# A nanobody against a high-potential iron-sulfur protein

How does a binder cover exposed hydrocarbon without stranding the polar groups beside it? Our target, a bacterial high-potential iron-sulfur protein, poses this problem: its site mixes nonpolar Ile33, Leu37, Met64 and Leu77 with polar Lys36, Gln39, His55 and a glutamine next to Leu77.

Target sequence: MTDETSRRNVLRAGLGMLAGALIPARALAQQKIAQKLVQYQEKPKGPQECDNCLHFVPPASCKMVDGKINPKGWCQLYAPKPKS

Starting nanobody: QVQLQESGGGLVQAGGSLRLSCAASGGVSSILLAAWFRQAPGKAREFAAGILGRDGYTDYEDSVKGRFTISRDNAKNTMYLQMNSLKPEDTAVYYCAAVTRVYDYSRGGYVHEMYWGKGTQVTVSS

In silico complex, binder last:
Amino acid sequence: MTDETSRRNVLRAGLGMLAGALIPARALAQQKIAQKLVQYQEKPKGPQECDNCLHFVPPASCKMVDGKINPKGWCQLYAPKPKS
Amino acid sequence: QVQLQESGGGLVQAGGSLRLSCAASGGVSSILLAAWFRQAPGKAREFAAGILGRDGYTDYEDSVKGRFTISRDNAKNTMYLQMNSLKPEDTAVYYCAAVTRVYDYSRGGYVHEMYWGKGTQVTVSS
């Protein structure tokens, strides 16, 4: 027996389940940036707003910024959607 | 491609100081936001300090406020974390993270991407 193989086998046998199916949501979550750091606001900045931002995920989320996002909001990470 | 490299970690006695550096390379046009996260043994990775690229606004996790100072040198594409009055509870792997502006040839325009360094160990002995 090898130490590396025994260590991995013990972990897998101890759970008795598929590792991918039971990975905690916290372990899989991308760490997002807090709204305070990016100076998030719930109103647009000129023509810029979350619903025309590259990072917006409808109806109320962002790929990069944590928490609920107003589609008419804005933050310092705003980027316009590409034309294509 | 953009790469972040941390340096300056190591072993230090409680009450001591360390300065971490995070250098960005690989076609960085601008850094919109830079941050340090840390992961103590057995814990989730947590935000420690961050700085906005445009106006230099900073934010700190409460337990490091007053002891840690984040700063940056835009000309060098480098960010720093000055860590003073270190405690054993500050022992962690410290990760540099940055949001940068990169050109996306498939989209024909600039996008924002988040990058992570490999981490640097900080160990504070009592």

Every structure and outcome here is a computed prediction, and none has been measured at the bench. Numbering runs sequentially along each chain and follows no antibody scheme. Each trial mutates the best design so far, called the parent. CDR1, CDR2 and CDR3 are the nanobody's binding loops.

## CDR3 along the target's Leu54 and His55

Trial 1 changes valine 111 to proline, and predicted engagement of the target stays about the same. The binder's Val111 rests against the target's Leu54, whereas proline only grazes it. The pose shifts, and the binder's Tyr57 leaves the target's Lys36. We infer that close packing on Leu54 is not essential at this position. The parent stays.

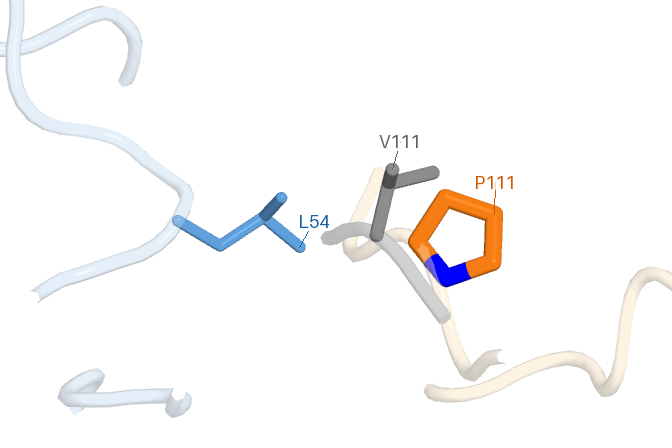
Valine 111 to proline beside the target's Leu54, with the old side chain gray, the new one orange and target residues blue. Dashes in these pictures mark polar contacts in a single prediction; only those that persist from model to model count as bonds in the text.

In trial 2, the histidine 112 to phenylalanine variant shows reduced predicted binding. The binder's His112 lies against the target's His55, Leu77 and Ala79 and hydrogen-bonds to the Leu77 backbone. Phenylalanine keeps a flat ring but has no polar side-chain atoms, which may matter beside these polar groups. The variant has no reliable pose to test that idea against, and we keep histidine.

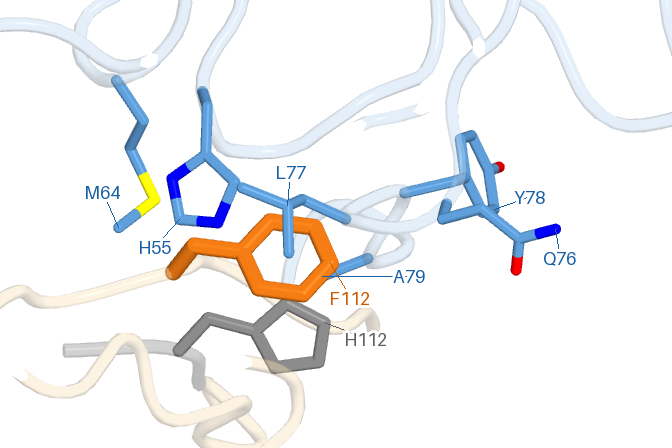
Histidine 112 to phenylalanine among the target's His55, Met64, Leu77 and Ala79.

## The surface around the target's Leu37 and Leu77

Trial 3 pairs glycine 50 to glutamate with serine 106 to arginine, leaving a weaker binder by prediction. In the parent, Gly50 of CDR2 just brushes the target's Leu37, and Ser106 of CDR3 makes no lasting contact. The variant cannot be placed with confidence. A bulky carboxylate beside leucine is a plausible liability, but either mutation could be responsible, and neither is kept.

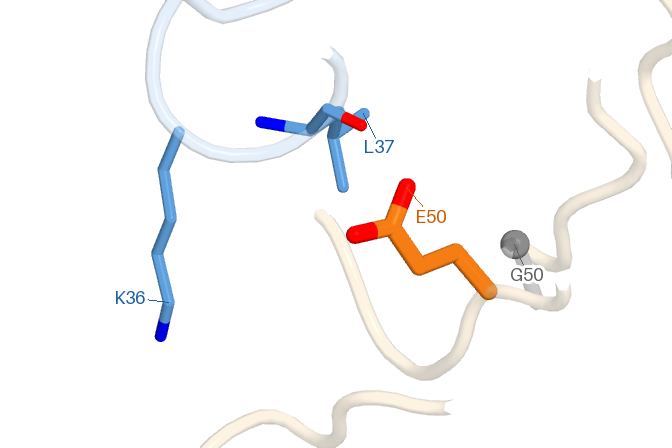
Glycine 50 to glutamate near the target's Lys36 and Leu37.

Trial 4 combines leucine 33 to asparagine with arginine 107 to methionine, and the binder is likely looser than the parent. The binder's Leu33 covers the target's Ile33 and Leu37, while its Arg107 leans on the target's Pro82. No dependable pose emerges for the variant. A small polar amide probably covers hydrocarbon poorly, though the second mutation may contribute. Both are dropped.

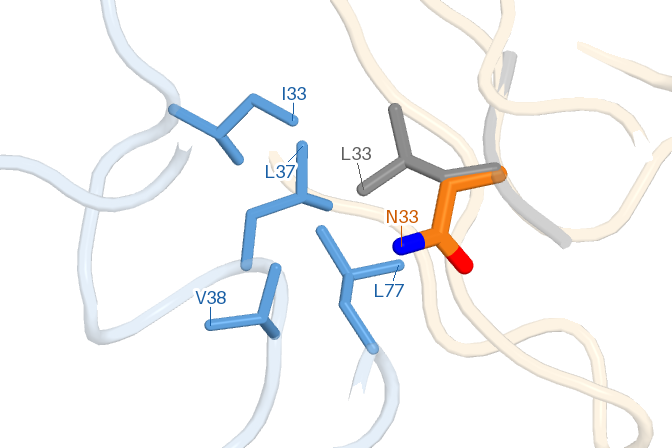
Leucine 33 to asparagine facing the target's Ile33, Leu37, Val38 and Leu77.

Relative to the parent, valine 99 to leucine in trial 5 is predicted to disfavor complex formation. Val99, in CDR3, nestles against the target's Met64 and Leu77, and its replacement leaves the pose uncertain. Both side chains are hydrophobic, so the likely issue is shape: leucine is longer and branches farther from the backbone. Valine stays.

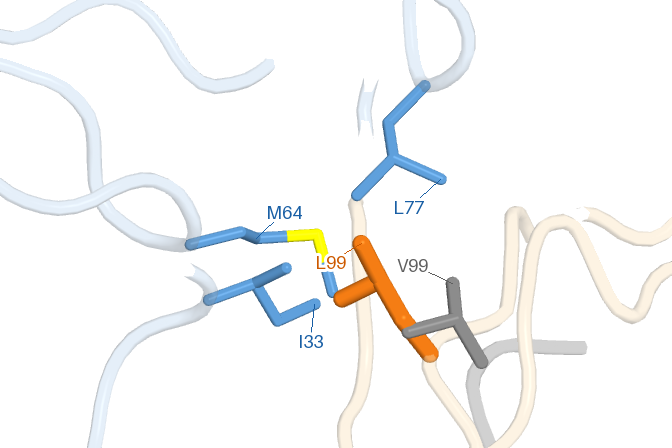
Valine 99 to leucine beside the target's Ile33, Met64 and Leu77.

If we introduce leucine 32 to lysine together with glycine 109 to valine, as in trial 6, we see tighter predicted binding. In CDR1, Leu32 sits on the target's Leu77, while lysine only skims Leu77 and Gln76. In CDR3, Gly109 has no stable partner, but valine meets the target's Pro82, which the binder's Arg107 gives up. The binder's His112 gains a hydrogen bond to the target's His55 and loses contact with Ala79, and its Tyr57 leaves the target's Lys36.

Valine against a proline ring is a good nonpolar match, and lysine may suit a polar rim, but we cannot divide the credit. The double mutant becomes the parent.

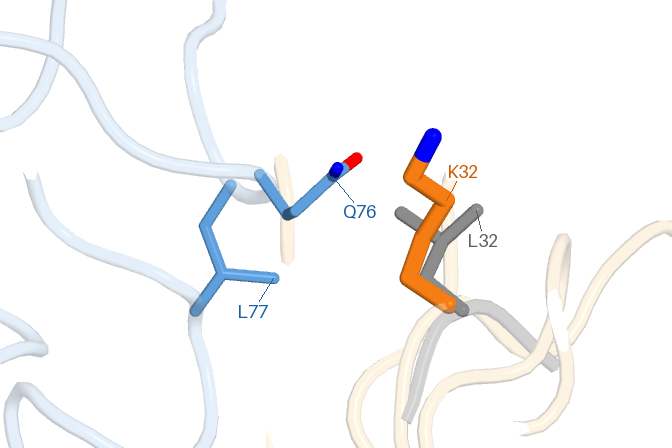
Leucine 32 to lysine near the target's Gln76 and Leu77.

## CDR2 and the CDR3 rim

In trial 7, aspartate 55 to glutamate leaves predicted engagement essentially unchanged. The binder's Asp55 lightly touches the target's Gln39 and Gln76, and the longer glutamate finds no consistent partner. The pose moves, bringing the binder's Leu52 against the target's Val38. The faint aspartate contacts seem to contribute little, and the parent stands.

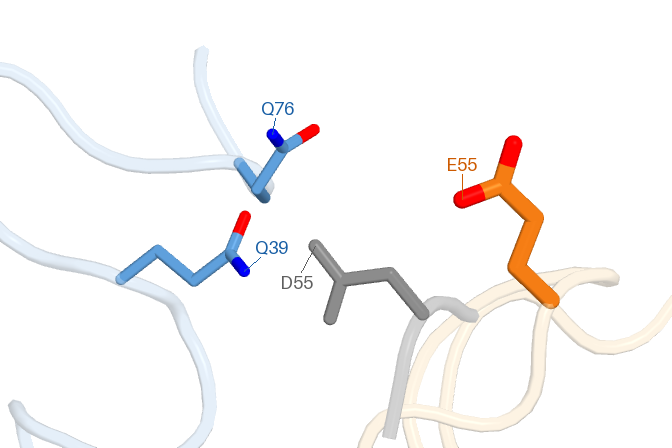
Aspartate 55 to glutamate near the target's Gln39 and Gln76.

The glycine 50 to phenylalanine variant of trial 8 shows reduced binding in the model. Glycine's slight contact with the target's Leu37 gives way to a complex with no trustworthy pose. This mutation stands alone, and a nonpolar ring ought to suit leucine chemically. Together with trial 3, it suggests too little room for a large side chain. We retain glycine.

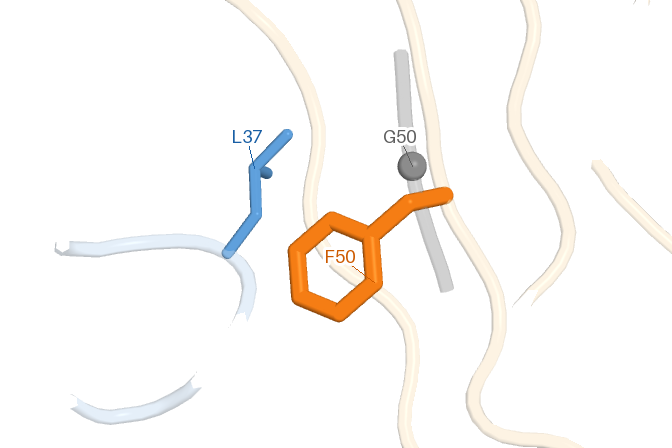
Glycine 50 to phenylalanine next to the target's Leu37.

Trial 9, aspartate 55 to leucine, leaves what is predicted to be an equally good binder. Like glutamate, leucine loses the light contacts with the target's glutamines. Elsewhere, the binder's Arg107 meets the target's Leu54, while its His112 loses the hydrogen bond to the target's His55. Position 55 of the binder appears not to need its charge, but the mutation is not adopted.

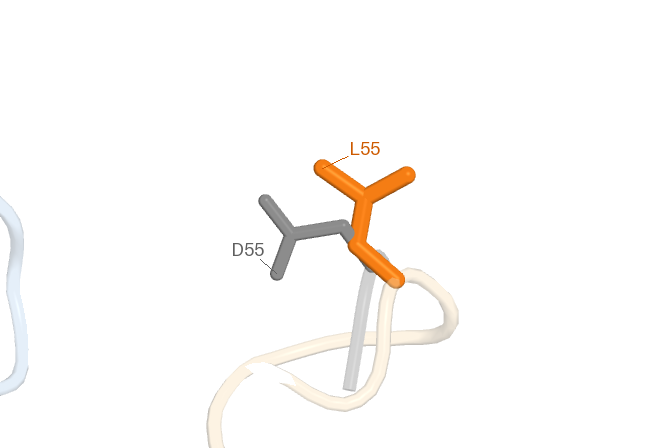
Aspartate 55 to leucine, with no target residue close enough to draw.

With tyrosine 110 to glycine in trial 10, the binder is likely on par with the parent. Either residue makes only glancing contact with the target's Leu54 and Ala79. The binder's Leu33 picks up the target's Leu77, and its framework Phe37 loses the target's Gln31. Removing a whole ring at no evident cost suggests that it carries little of the interface. The parent is unchanged.

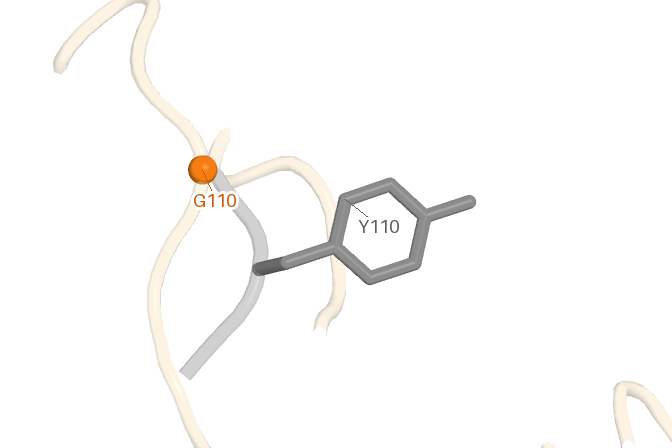
Tyrosine 110 to glycine, with no target residue within drawing range.

## Binder positions 33 and 112

Trial 11 joins leucine 33 to methionine with tyrosine 110 to histidine, which the prediction says disfavors complex formation. The parent's Leu33 lies on the target's Ile33 and Leu37, and its Tyr110 is peripheral. The variant has no convincing pose. Since position 110 tolerates glycine, suspicion falls on the flexible, unbranched methionine, although histidine is not cleared. Neither is kept.

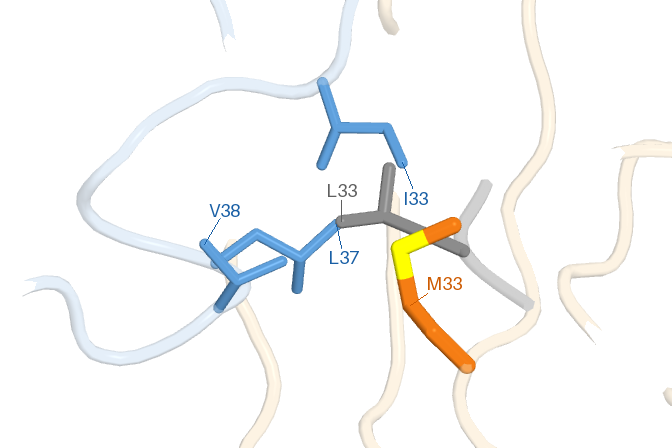
Leucine 33 to methionine facing the target's Ile33, Leu37 and Val38.

If we introduce leucine 33 to tyrosine alone, in trial 12, we expect looser binding. Leucine's fit against the target's Ile33 and Leu37 is replaced by a pose too uncertain to interpret. This isolates position 33 and suggests that the patch prefers a compact, branched side chain to a broad ring. Leucine stays.

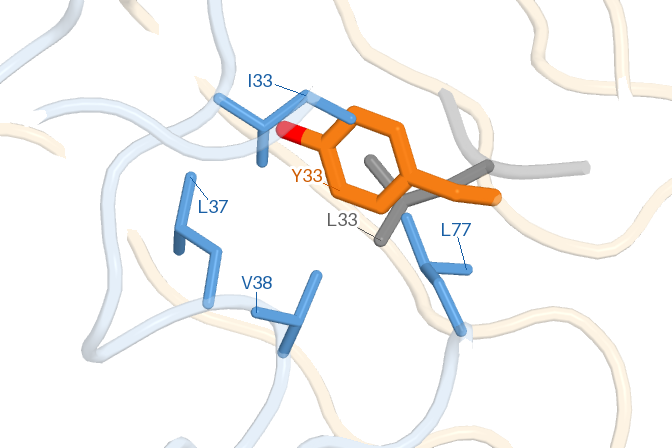
Leucine 33 to tyrosine beside the target's Ile33, Leu37, Val38 and Leu77.

In trial 13, histidine 112 to tyrosine intensifies predicted engagement. Both rings lie against the target's Met64 and Leu77. Histidine hydrogen-bonds to the target's His55 and Leu77 backbone, whereas tyrosine drops the Leu77 bond and reaches His55 through its own backbone. The binder's Lys32 also settles against the target's Gln76.

Given phenylalanine's result in an earlier parent, this position may favor a ring with a polar group. The contacts reveal no partner for the hydroxyl, however, so they do not fully explain the gain. Tyr112 enters the parent.

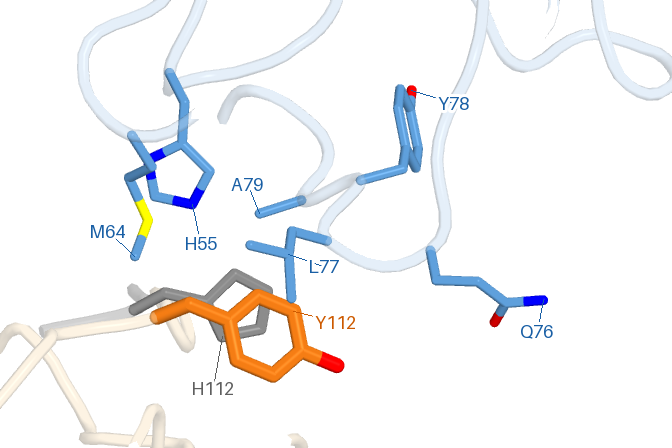
Histidine 112 to tyrosine among the target's His55, Met64, Gln76 and Leu77.

The trial 14 variant, leucine 33 to tryptophan plus tyrosine 112 to histidine, shows reduced computed binding. Tryptophan keeps the target's Ile33 and Leu37, reaches Leu77 and hydrogen-bonds to the Leu37 backbone. Histidine restores its bond to the Leu77 backbone, but the backbone bond to the target's His55 goes. In the shifted pose, the binder's Lys32 and Arg45 leave the target's Gln76 and Gln31, respectively.

New hydrogen bonds thus need not improve a design. Undoing trial 13 could itself explain the loss, so tryptophan's effect is unresolved. We discard both mutations.

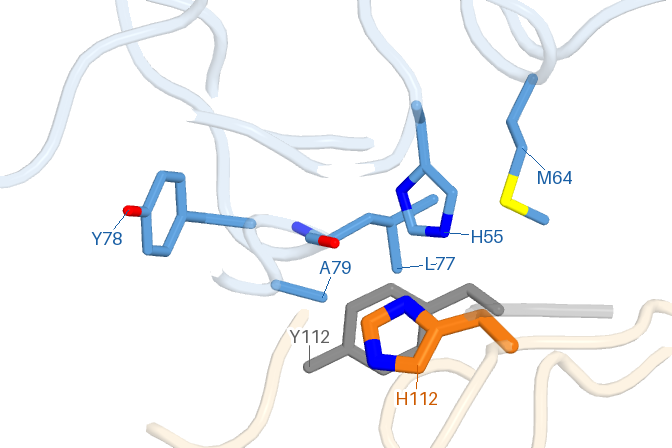
Tyrosine 112 to histidine among the target's His55, Met64, Leu77 and Ala79.

## Residues flanking the central patch

Trial 15, tyrosine 57 to phenylalanine, leaves the binder about as good by prediction. In CDR2, tyrosine rests on the target's Leu37 and Gln39. As the pose shifts, phenylalanine keeps Leu37 and trades Gln39 for Lys36. The ring apparently matters more here than the hydroxyl. The parent keeps tyrosine.

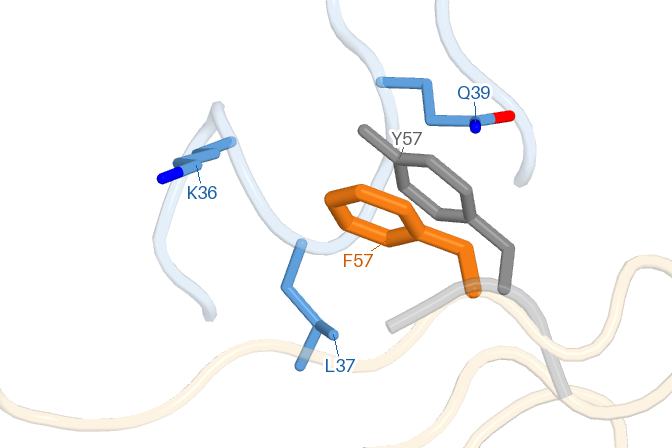
Tyrosine 57 to phenylalanine beside the target's Lys36, Leu37 and Gln39.

With alanine 34 to methionine in trial 16, the binder is likely tighter than the parent. Neither side chain at this CDR1 position holds a contact with the target. Yet the pose shifts: the binder's framework Phe37 now meets the target's Lys32 and Ile33, and its Phe47 meets the target's Ala34. We infer an indirect effect, perhaps through methionine repacking the nanobody's own surface. Met34 is carried forward.

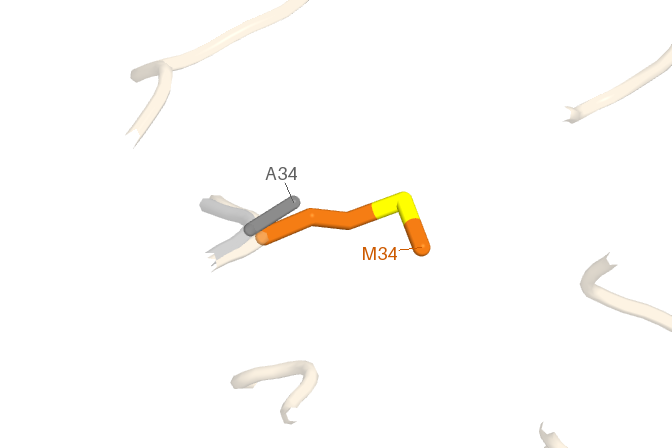
Alanine 34 to methionine, with no target residue near enough to show.

Trial 17 combines valine 28 to threonine with threonine 100 to valine, and the model leaves complex formation about unaffected. These binder positions, in CDR1 and CDR3, have no regular target contact before or after. Each swap exchanges a methyl and a hydroxyl while preserving shape, so little change is chemically reasonable. Neither is adopted.

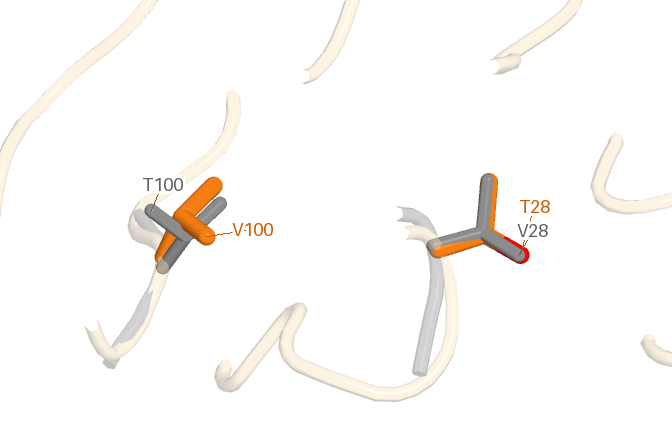
Valine 28 to threonine and threonine 100 to valine, with no target residue close enough to draw.

## What this target wants

The best design comes from trial 16 and carries Lys32, Met34, Val109 and Tyr112. It is predicted to bind far better than the start, although confidence in its interface is only moderate.

Final sequence: QVQLQESGGGLVQAGGSLRLSCAASGGVSSIKLMAWFRQAPGKAREFAAGILGRDGYTDYEDSVKGRFTISRDNAKNTMYLQMNSLKPEDTAVYYCAAVTRVYDYSRGVYVYEMYWGKGTQVTVSS

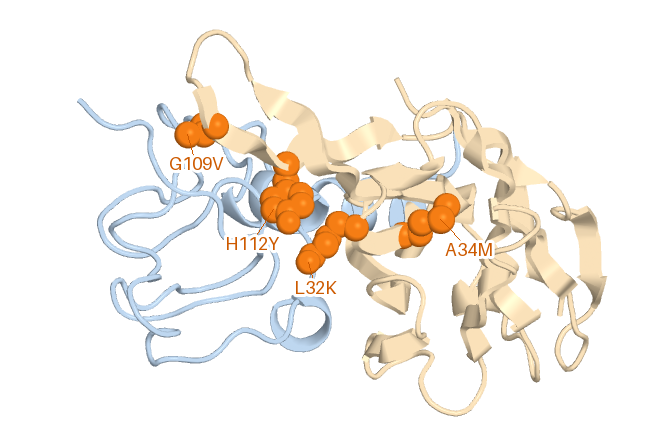
The final complex, with the target pale blue, the binder pale orange and the side chains that differ from the start as orange spheres.

The predictions favor compact, branched hydrocarbon at the center: the binder's Leu33 against the target's Ile33 and Leu37, and its Val99 against the target's Ile33, Met64 and Leu77. They favor tyrosine at binder position 112, beside the target's His55 and Leu77, and glycine at 50. Methionine at 34 seems to help the framework's Phe37 and Phe47 lie against the target's Gln31 to Leu37 stretch.

At the rim, the binder's Lys32 and Val109 are favored as a pair, with lysine hydrogen-bonding to the target's Gln76 and valine covering Pro82. Either tyrosine or phenylalanine serves at binder position 57, and positions 28, 55, 100, 110 and 111 tolerate at least some change.

The predictions argue against bulk at binder position 50, leucine at 99 and phenylalanine at 112. They also discourage replacing Leu33, most clearly with tyrosine. At the center of this site, they appear to reward matching shape more than adding hydrophobic surface.